# Shaping an antibody against a Catenulispora DUF2218 protein

The target is a DUF2218 domain-containing protein from Catenulispora, or one domain of it: MPTAEGHVPTDRASRYLQQLCSHASRMRHVGIGIGHAAHRGPSVEATSDSTGRITRGSARCDLTASPTALVLHVTADDEEQLRALQEAVTRTLERAGRRDGLKVVWE

The starting antibody Fv is: VH: QVQLVESGAEVKKPGSSVKVSCKASGGTDKYAAISWVRQAPGRGLEWMGRFYIVPGKTNYAQNFPGRVTITADKSTSTVYMELRSLTSDDTAVYYCARRGGKRDSLVWGQGTMVTVSS VL: AIRMTQSPSTLSASVGDRVTITCRASQTIDDYLAWYQQKPGKAPKLLIYDASKLASGVPSRFSGSGSGTEFTLTISSLQPDDFATYYCQQYGNSLHYTFGQGTRLEIK

Predicted structure:
């Protein structure tokens, strides 16, 4: 099962976790379209101020906010779904954090 | 439990440069930012810049254009701040600071006095 | 750069007094504001972060309030250890943090 781990160095990790979870939840509601694609929008759960999970199809991103970074752990059934969620999370975080110069560092 | 130890005091001539080191001990958080802050005698605090060891990203204060370089040696957990083209206005105590192990704490180095005189 | 203006520049007060120091930002910084205490010859000490949250180990007589452009630090009952210089700092603009000019709190 493909996996990836990313780090977002920031003192604002919990705030970005909440923003990411809020954005993903909003995308699910807005993504009501035609056919099966609308039902593949991410489901989102912020399980505390410092933990959360985003799921989209077979792909899942577990989020952990530390004092110095937001940690992302992505798993999926295949590499295509893995990359898709990695790219979506990266785009969302770097857009939301552009004033902070946020960068997602994938390992 | 994190401690920051800075290099010793320096006396410099105008036009030269100074490189102050800041070594972290008691903790290894490679994602923590290091900030540099200075204070001229009898004056207020002045932010100089911030450095993330991962991914090696720096933000410099706008009031030091081209004069400050912040670098790191990952193998020794040491961050360096170099200030170039020194004048007497650069006489100050130079501090490094980073977040401790908790969100609500901040650790400071002891300060490095840099005196710029003829 | 975001300018931070503290008032007053110097404040004289007695032990037991309630003291308020203000900090004004030239543009909104939401709640991205910290307060520091500094004594002569020492590094600054964090008191308040995110405008109103008390830093670890700081006595509860210290409190912070405000958002946007106007912020206050309050000491509810001044103690001898509280005579120091106080600085606000904005981190709303993460590209360039700035400090206020400081407020020196003196014994009356």
């Amino acid at each position: 099962m493909p996996t990836a781990e990313g780090h977002v160095p920031t003192d604002r990790a919990s705030r970005y976790l909440q923003q990411l979870c809020s954005h993903a939840s909003r995308m699910r509601h807005v993504g009501i379209g035609i056919g099966h694609a609308a039902h593949r929008g991410p489901s989102v759960e912020a399980t505390s101020d410092s933990t959360g999970r985003i799921t989209r199809g077979s792909a899942r991103c577990d989020l952990t906010a530390s004092p110095t970074a937001l940690v992302l752990h992505v798993t999926a059934d295949d590499e295509e779904q893995l990359r898709a969620l990695q790219e979506a999370v990266t785009r969302t975080l770097e857009r939301a954090g552009r004033r902070d110069g946020l960068k997602v560092v994938w390992e | 439990q994190v401690q920051l130890v800075e290099s010793g005091a320096e006396v410099k001539k105008p036009g030269s440069s100074v490189k102050v080191s800041c070594k972290a001990s008691g903790g290894t958080d490679k994602y923590a930012a290091i900030s540099w802050v200075r204070q001229a005698p009898g004056r207020g605090l002045e932010w100089m810049g911030r450095f993330y060891i991962v991914p090696g990203k720096t933000n410099y204060a706008q009031n030091f254009p081209g004069r400050v370089t912040i670098t790191a040696d990952k193998s020794t957990s040491t961050v360096y701040m170099e200030l170039r083209s020194l004048t007497s206005d650069d006489t100050a105590v130079y501090y490094c600071a980073r977040r401790g192990g908790k969100r609500d704490s901040l650790v400071w180095g002891q300060g490095t006095m840099v005196t710029v005189s003829s | 750069a975001i300018r931070m203006t503290q008032s007053p520049s110097t404040l004289s007060a007695s032990v037991g007094d309630r003291v308020t120091i203000t900090c004004r930002a030239s543009q909104t910084i939401d709640d991205y504001l910290a307060w520091y205490q500094q004594k002569p010859g020492k590094a600054p000490k964090l008191l308040i972060y995110d405008a109103s949250k008390l830093a670890s180990g700081v006595p509860s007589r210290f409190s912070g309030s405000g958002s946007g452009t106007e912020f206050t630090l309050t000491i509810s009952s001044l103690q001898p250890d509280d005579f120091a210089t106080y600085y606000c700092q904005q981190y709303g603009n993460s590209l360039h943090y700035t400090f206020g000019q400081g407020t020196r709190l003196e014994i009356k």

HC and LC mark the antibody's heavy and light chains, each numbered sequentially. The heavy chain meets the target from H7 to D11 and at the loop carrying P67 and T68, while the light chain faces target R12, R15 and D100. Every structure, gain, loss and tie here is a computational estimate, not a measurement. Each step edits the current lead, which changes only when a variant beats it.

## The heavy-chain loops

Is predicted binding stronger or weaker with HC Y31Q? Weaker. The CDR-H1 tyrosine rests against target H7, P9 and A69 and hydrogen-bonds to H7 and E107. With glutamine, the complex cannot be modelled reliably. Glutamine can still form hydrogen bonds, so the broad ring may be what is missed.

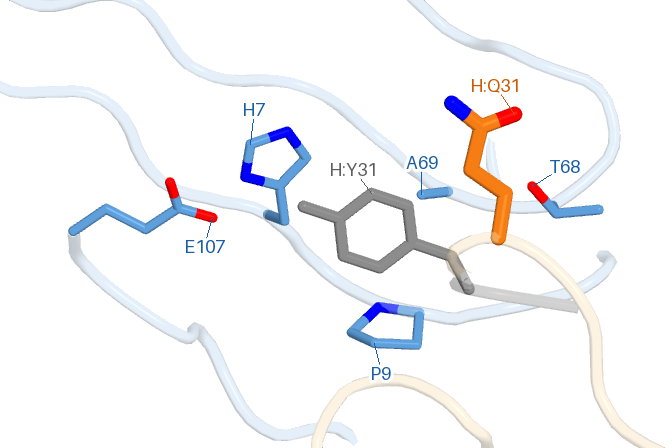
HC Y31Q laid onto the earlier pose, with the old side chain gray, the new one orange, and target H7, P9, T68, A69 and E107 blue. Dashes in these pictures mark polar contacts in a single prediction; some don't hold up in repeat predictions, and the text doesn't count them.

Would HC A33G+R99P outcompete the current lead? Yes, it is predicted to, and both edits carry forward. HC position 33 has no steady contact before or after. In CDR-H3, proline trades the arginine's salt bridge with target D11 for packing against target T68. A stiffer loop might repay that loss, but we cannot separate the two edits.

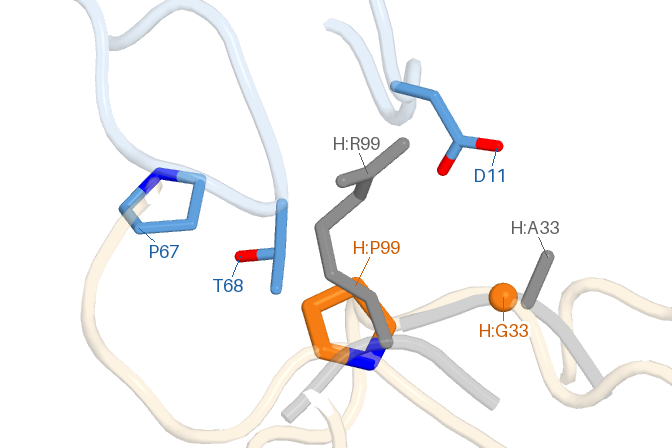
HC A33G+R99P with target D11, P67 and T68.

Which way does HC Y52N move predicted binding? Sharply downward. This CDR-H2 tyrosine lies against target P9 and T10 and hydrogen-bonds to D11, including its backbone. The variant's placement is uncertain; asparagine is probably too short to do both jobs.

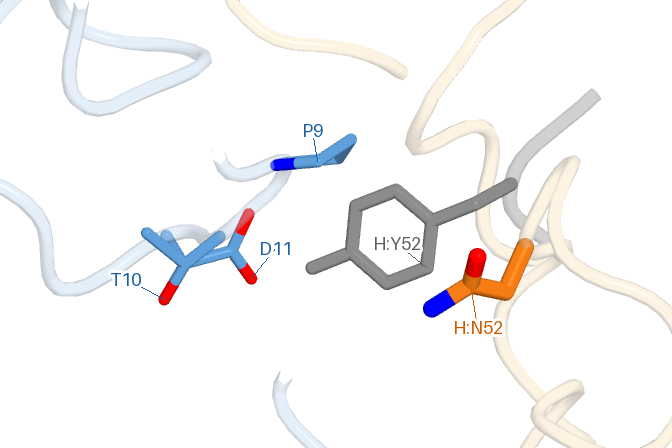
HC Y52N laid onto the earlier pose, beside target P9, T10 and D11.

Stronger or weaker: which describes HC R103T? Much weaker, by prediction. The arginine only grazes target S14 and P67, yet threonine leaves no dependable model of the complex. Such faint contacts do not explain so large a loss.

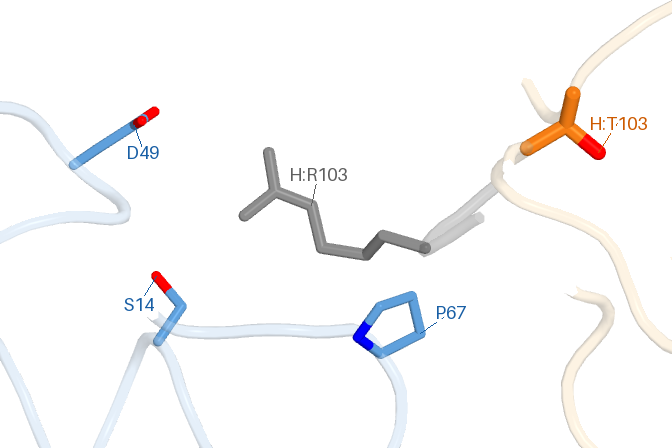
HC R103T on the earlier pose, with target S14, D49 and P67.

## Around target R12 and the P67–T68 loop

Would LC Y91F beat the current lead to the target? Plausibly not; the predictions are evenly matched, and tyrosine stays. Both residues hydrogen-bond to target R12 through their own backbone, which suggests that the tyrosine hydroxyl adds little.

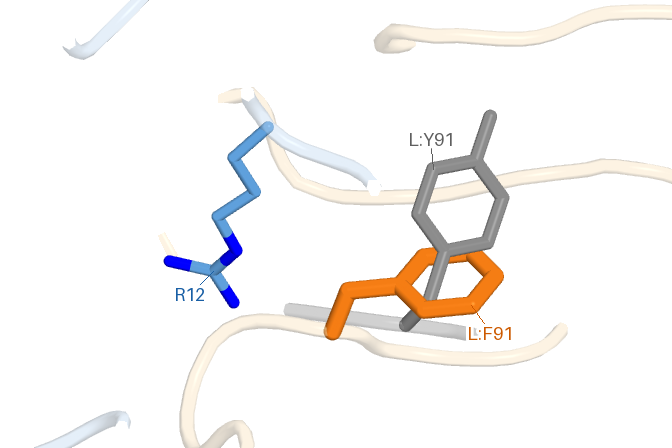
LC Y91F beside target R12.

In which direction does HC D29V shift binding? Steeply down, in the computation. The aspartate touches and hydrogen-bonds to target T68, whereas the valine variant has no clear placement. The lost bond need not be the cause: valine branches close to the backbone and might distort CDR-H1.

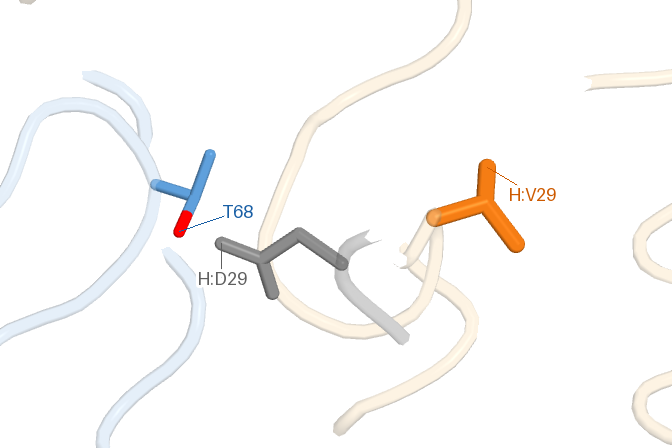
HC D29V on the earlier pose, beside target T68.

Should we expect stronger or weaker binding from LC D50A+G92V? Far weaker is the prediction, with no trustworthy bound arrangement. In the current lead, LC D50 brushes target R15 and the LC G92 backbone hydrogen-bonds to target R12. Removing a negative charge near arginines could hurt, as could crowding a glycine position.

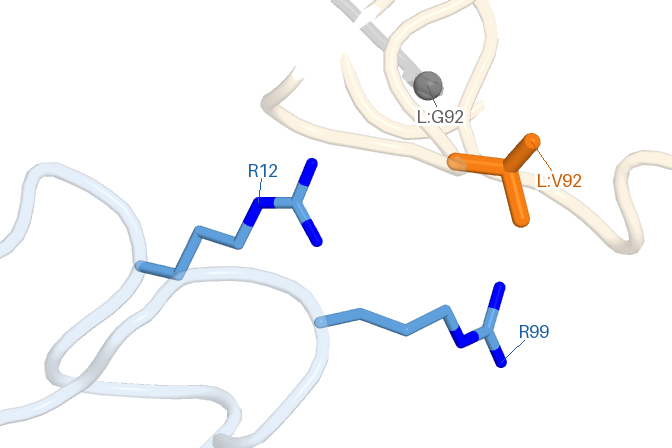
LC G92V with target R12 and R99.

Would HC R98W+G101R win against the current lead? No, it is predicted to lose badly. HC R98 and G101 only skim target T68 and P67, respectively, and the variant cannot be placed with confidence. Either new side chain might disrupt CDR-H3, but the contacts leave the cause open.

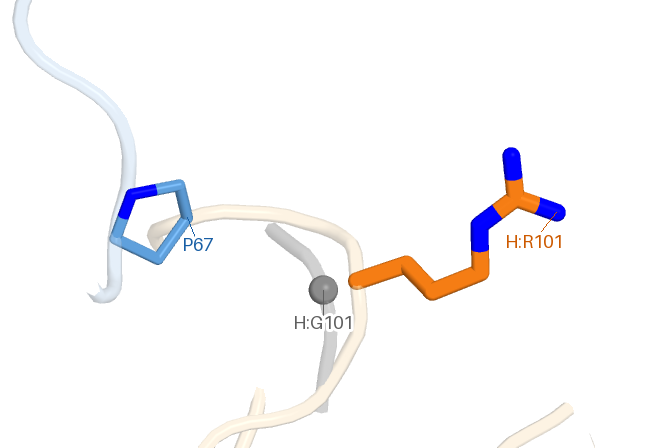
HC G101R on the earlier pose, near target P67.

## The target's P9–R12 stretch and its neighbours

Where does HC Y52H take predicted binding? Far downward. Histidine offers a ring in place of the tyrosine that spans target P9, T10 and D11, yet no reliable pose emerges. Together with the asparagine result, this suggests that the site needs tyrosine's combination of reach, packing surface and hydroxyl.

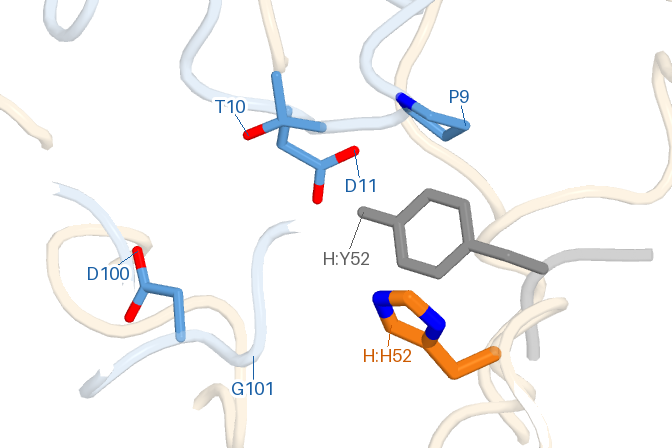
HC Y52H on the earlier pose, with target P9, T10, D11, D100 and G101.

Is binding stronger or weaker with LC Y91S? Stronger, as computed, and serine joins the current lead. The backbone hydrogen bond to target R12 persists, and HC P99 gains packing against target P67. Since phenylalanine changes little, shedding the ring may be what lets the neighbouring loops settle.

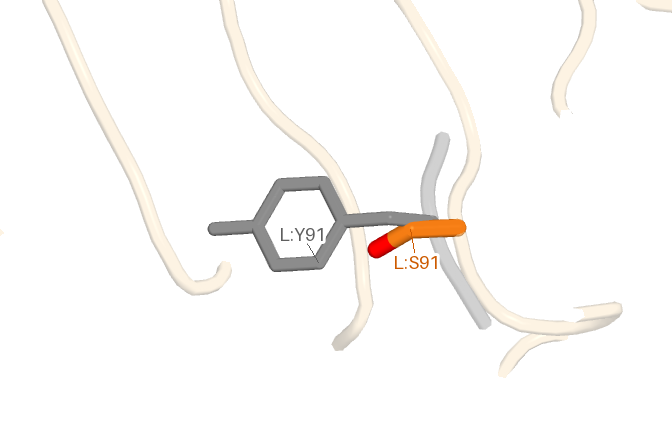
LC Y91S, with no target residue close enough to be drawn.

Would HC R50Y + LC S91R outcompete the current lead? No, it is expected to fall far behind. HC R50 forms a salt bridge with target D11, and the LC S91 backbone bonds to target R12; the variant's contacts are uncertain. Tyrosine cannot supply that salt bridge, and the new arginine might repel target R12, so either edit could be responsible.

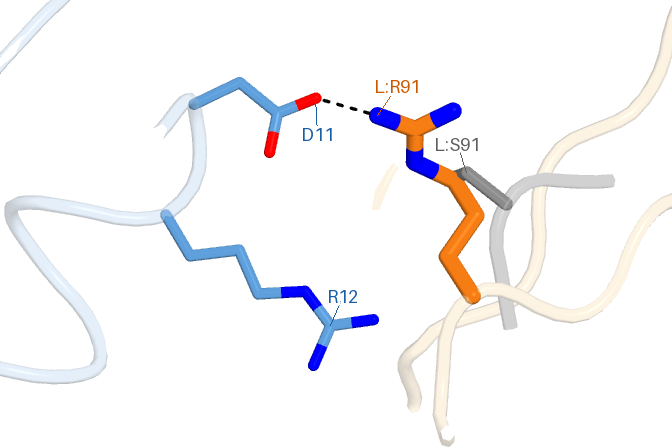
LC S91R with target D11 and R12.

Which way does predicted binding go with HC P55H? Downward. Histidine keeps proline's contacts with target K103 and V105 and adds P9, while HC V54 gains target P9 and LC L95 gains target R99. However, HC Y52 loses its packing on target T10 and its bond to the D11 backbone, and HC P99 leaves target P67. Proline may hold CDR-H2 in a shape worth more than the added contacts.

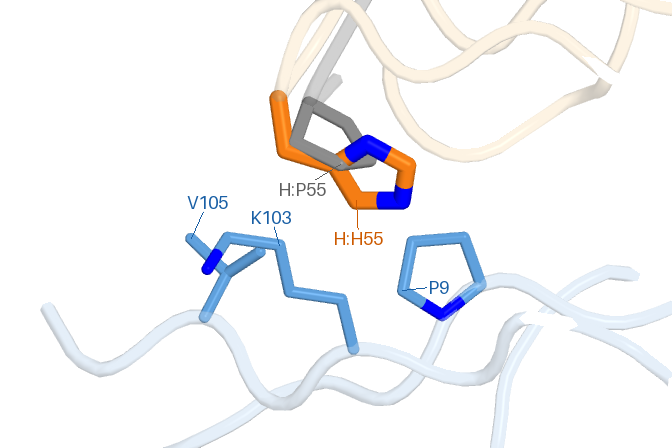
HC P55H with target P9, K103 and V105.

Does HC Y31H+V54F strengthen or weaken modelled binding? It weakens it greatly. Histidine keeps the contacts with target H7 and P9 and adds T68 and A69, but loses the bond to E107. Phenylalanine keeps target V105 and adds H7. HC Y52 and P99 lose the same contacts as in the previous step, suggesting that one or both edits shift how the heavy chain sits.

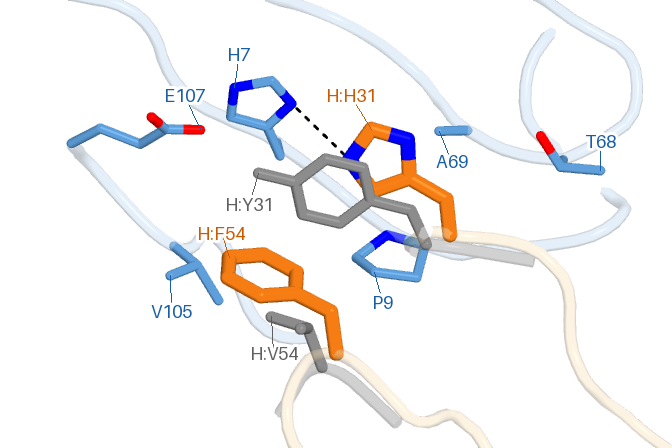
HC Y31H+V54F with target H7, P9, T68, A69, V105 and E107.

## CDR-H3 and the surrounding loops

Would HC P99F+K102R+R103W + LC Y32N displace the current lead? No, it is predicted to lose heavily, and its pose is unresolved. The edits replace HC P99, which presses against target P67 and T68, and LC Y32, which lies along target R12 and R15 and hydrogen-bonds to the latter. HC K102 and R103 make only glancing contact. Extra bulk in CDR-H3 and the missing light-chain ring are both plausible causes.

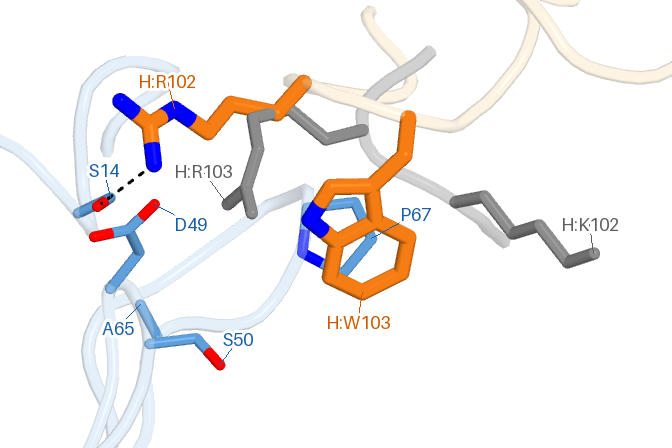
HC K102R+R103W with target S14, D49, S50, A65 and P67.

In which direction does HC I34N+G101D+R103L + LC S94G move predicted binding? Upward, and all four edits carry forward. Where arginine merely brushed the surface, HC L103 packs against target A65, S66 and P67, a patch that plausibly suits a nonpolar side chain. LC G94 swaps serine's hydrogen bond to target D100 for a backbone-to-backbone bond with target R99. HC position 34 still has no steady contact, and HC position 101 still only grazes target P67.

Elsewhere, target R99 gains a salt bridge with LC D30 and packing from LC Y32, and HC P99 reaches target D11. Hydrogen bonds are lost from HC Y52 to the target D11 backbone and from LC G92 to target R12. No single edit can claim the gain.

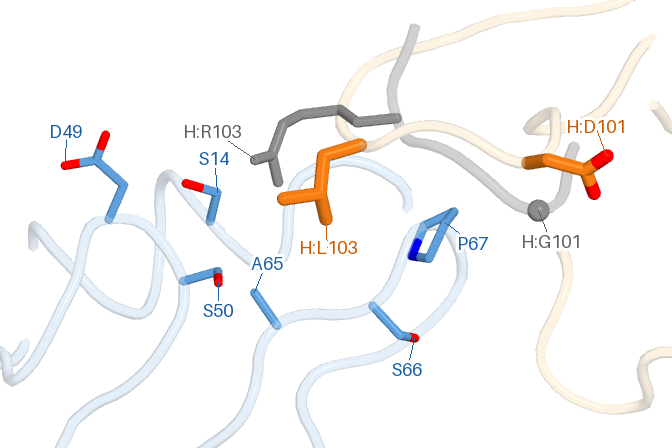
HC G101D+R103L with target S14, D49, S50, A65, S66 and P67.

Is predicted binding stronger or weaker with HC T28S+D29F? Neither; it is about equal, so the current lead stands. Serine gains a faint touch on target T68, phenylalanine gives up the aspartate's packing and hydrogen bond there, and HC Y31 loses its packing on target P9. The aspartate's contacts therefore look dispensable in this setting, and the earlier loss may reflect valine's shape or a different background.

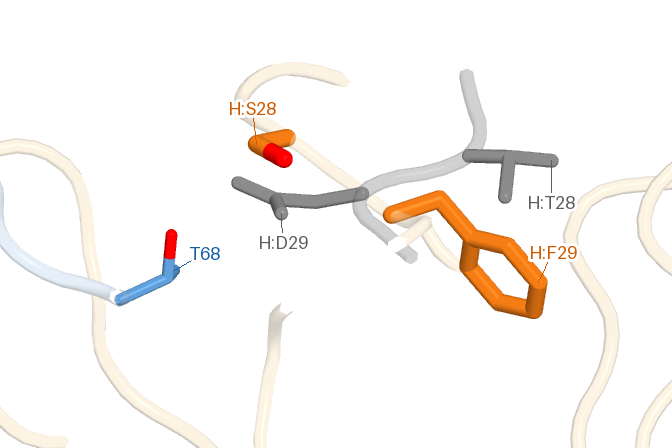
HC T28S+D29F beside target T68.

## The whole interface

The best design carries HC A33G+I34N+R99P+G101D+R103L and LC Y91S+S94G. Its interface is confidently modelled, and its predicted binding is far better than the start's.

Its sequence is: VH: QVQLVESGAEVKKPGSSVKVSCKASGGTDKYAGNSWVRQAPGRGLEWMGRFYIVPGKTNYAQNFPGRVTITADKSTSTVYMELRSLTSDDTAVYYCARPGDKLDSLVWGQGTMVTVSS VL: AIRMTQSPSTLSASVGDRVTITCRASQTIDDYLAWYQQKPGKAPKLLIYDASKLASGVPSRFSGSGSGTEFTLTISSLQPDDFATYYCQQSGNGLHYTFGQGTRLEIK

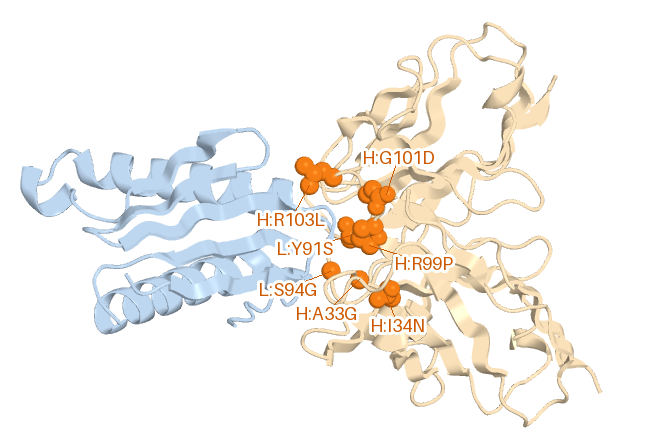
The final complex, with the target pale blue, the binder pale orange and side chains that differ from the start as orange spheres.

What does this target want? The predictions favor tyrosines at HC 31 and 52 over the target's H7–T10 stretch, with HC V54 and P55 against target V105. Around target P67 they favor compact nonpolar packing from HC P99 and L103, although both arrive alongside other edits.

The target's arginines appear to suit acidic, aromatic and backbone partners. LC D30 pairs with target R99, LC D31 and D50 pair with target R15, and LC Y32 lies against both arginines and target R12. Small residues at LC 91, 92 and 94 offer backbone hydrogen bonds.

The predictions discourage shrinking those two heavy-chain tyrosines, or placing valine at HC 29, histidine at HC 55 or threonine at HC 103. Less directly, the combined edits warn against removing HC R50 or LC Y32, and against crowding either CDR3 loop with bulky side chains.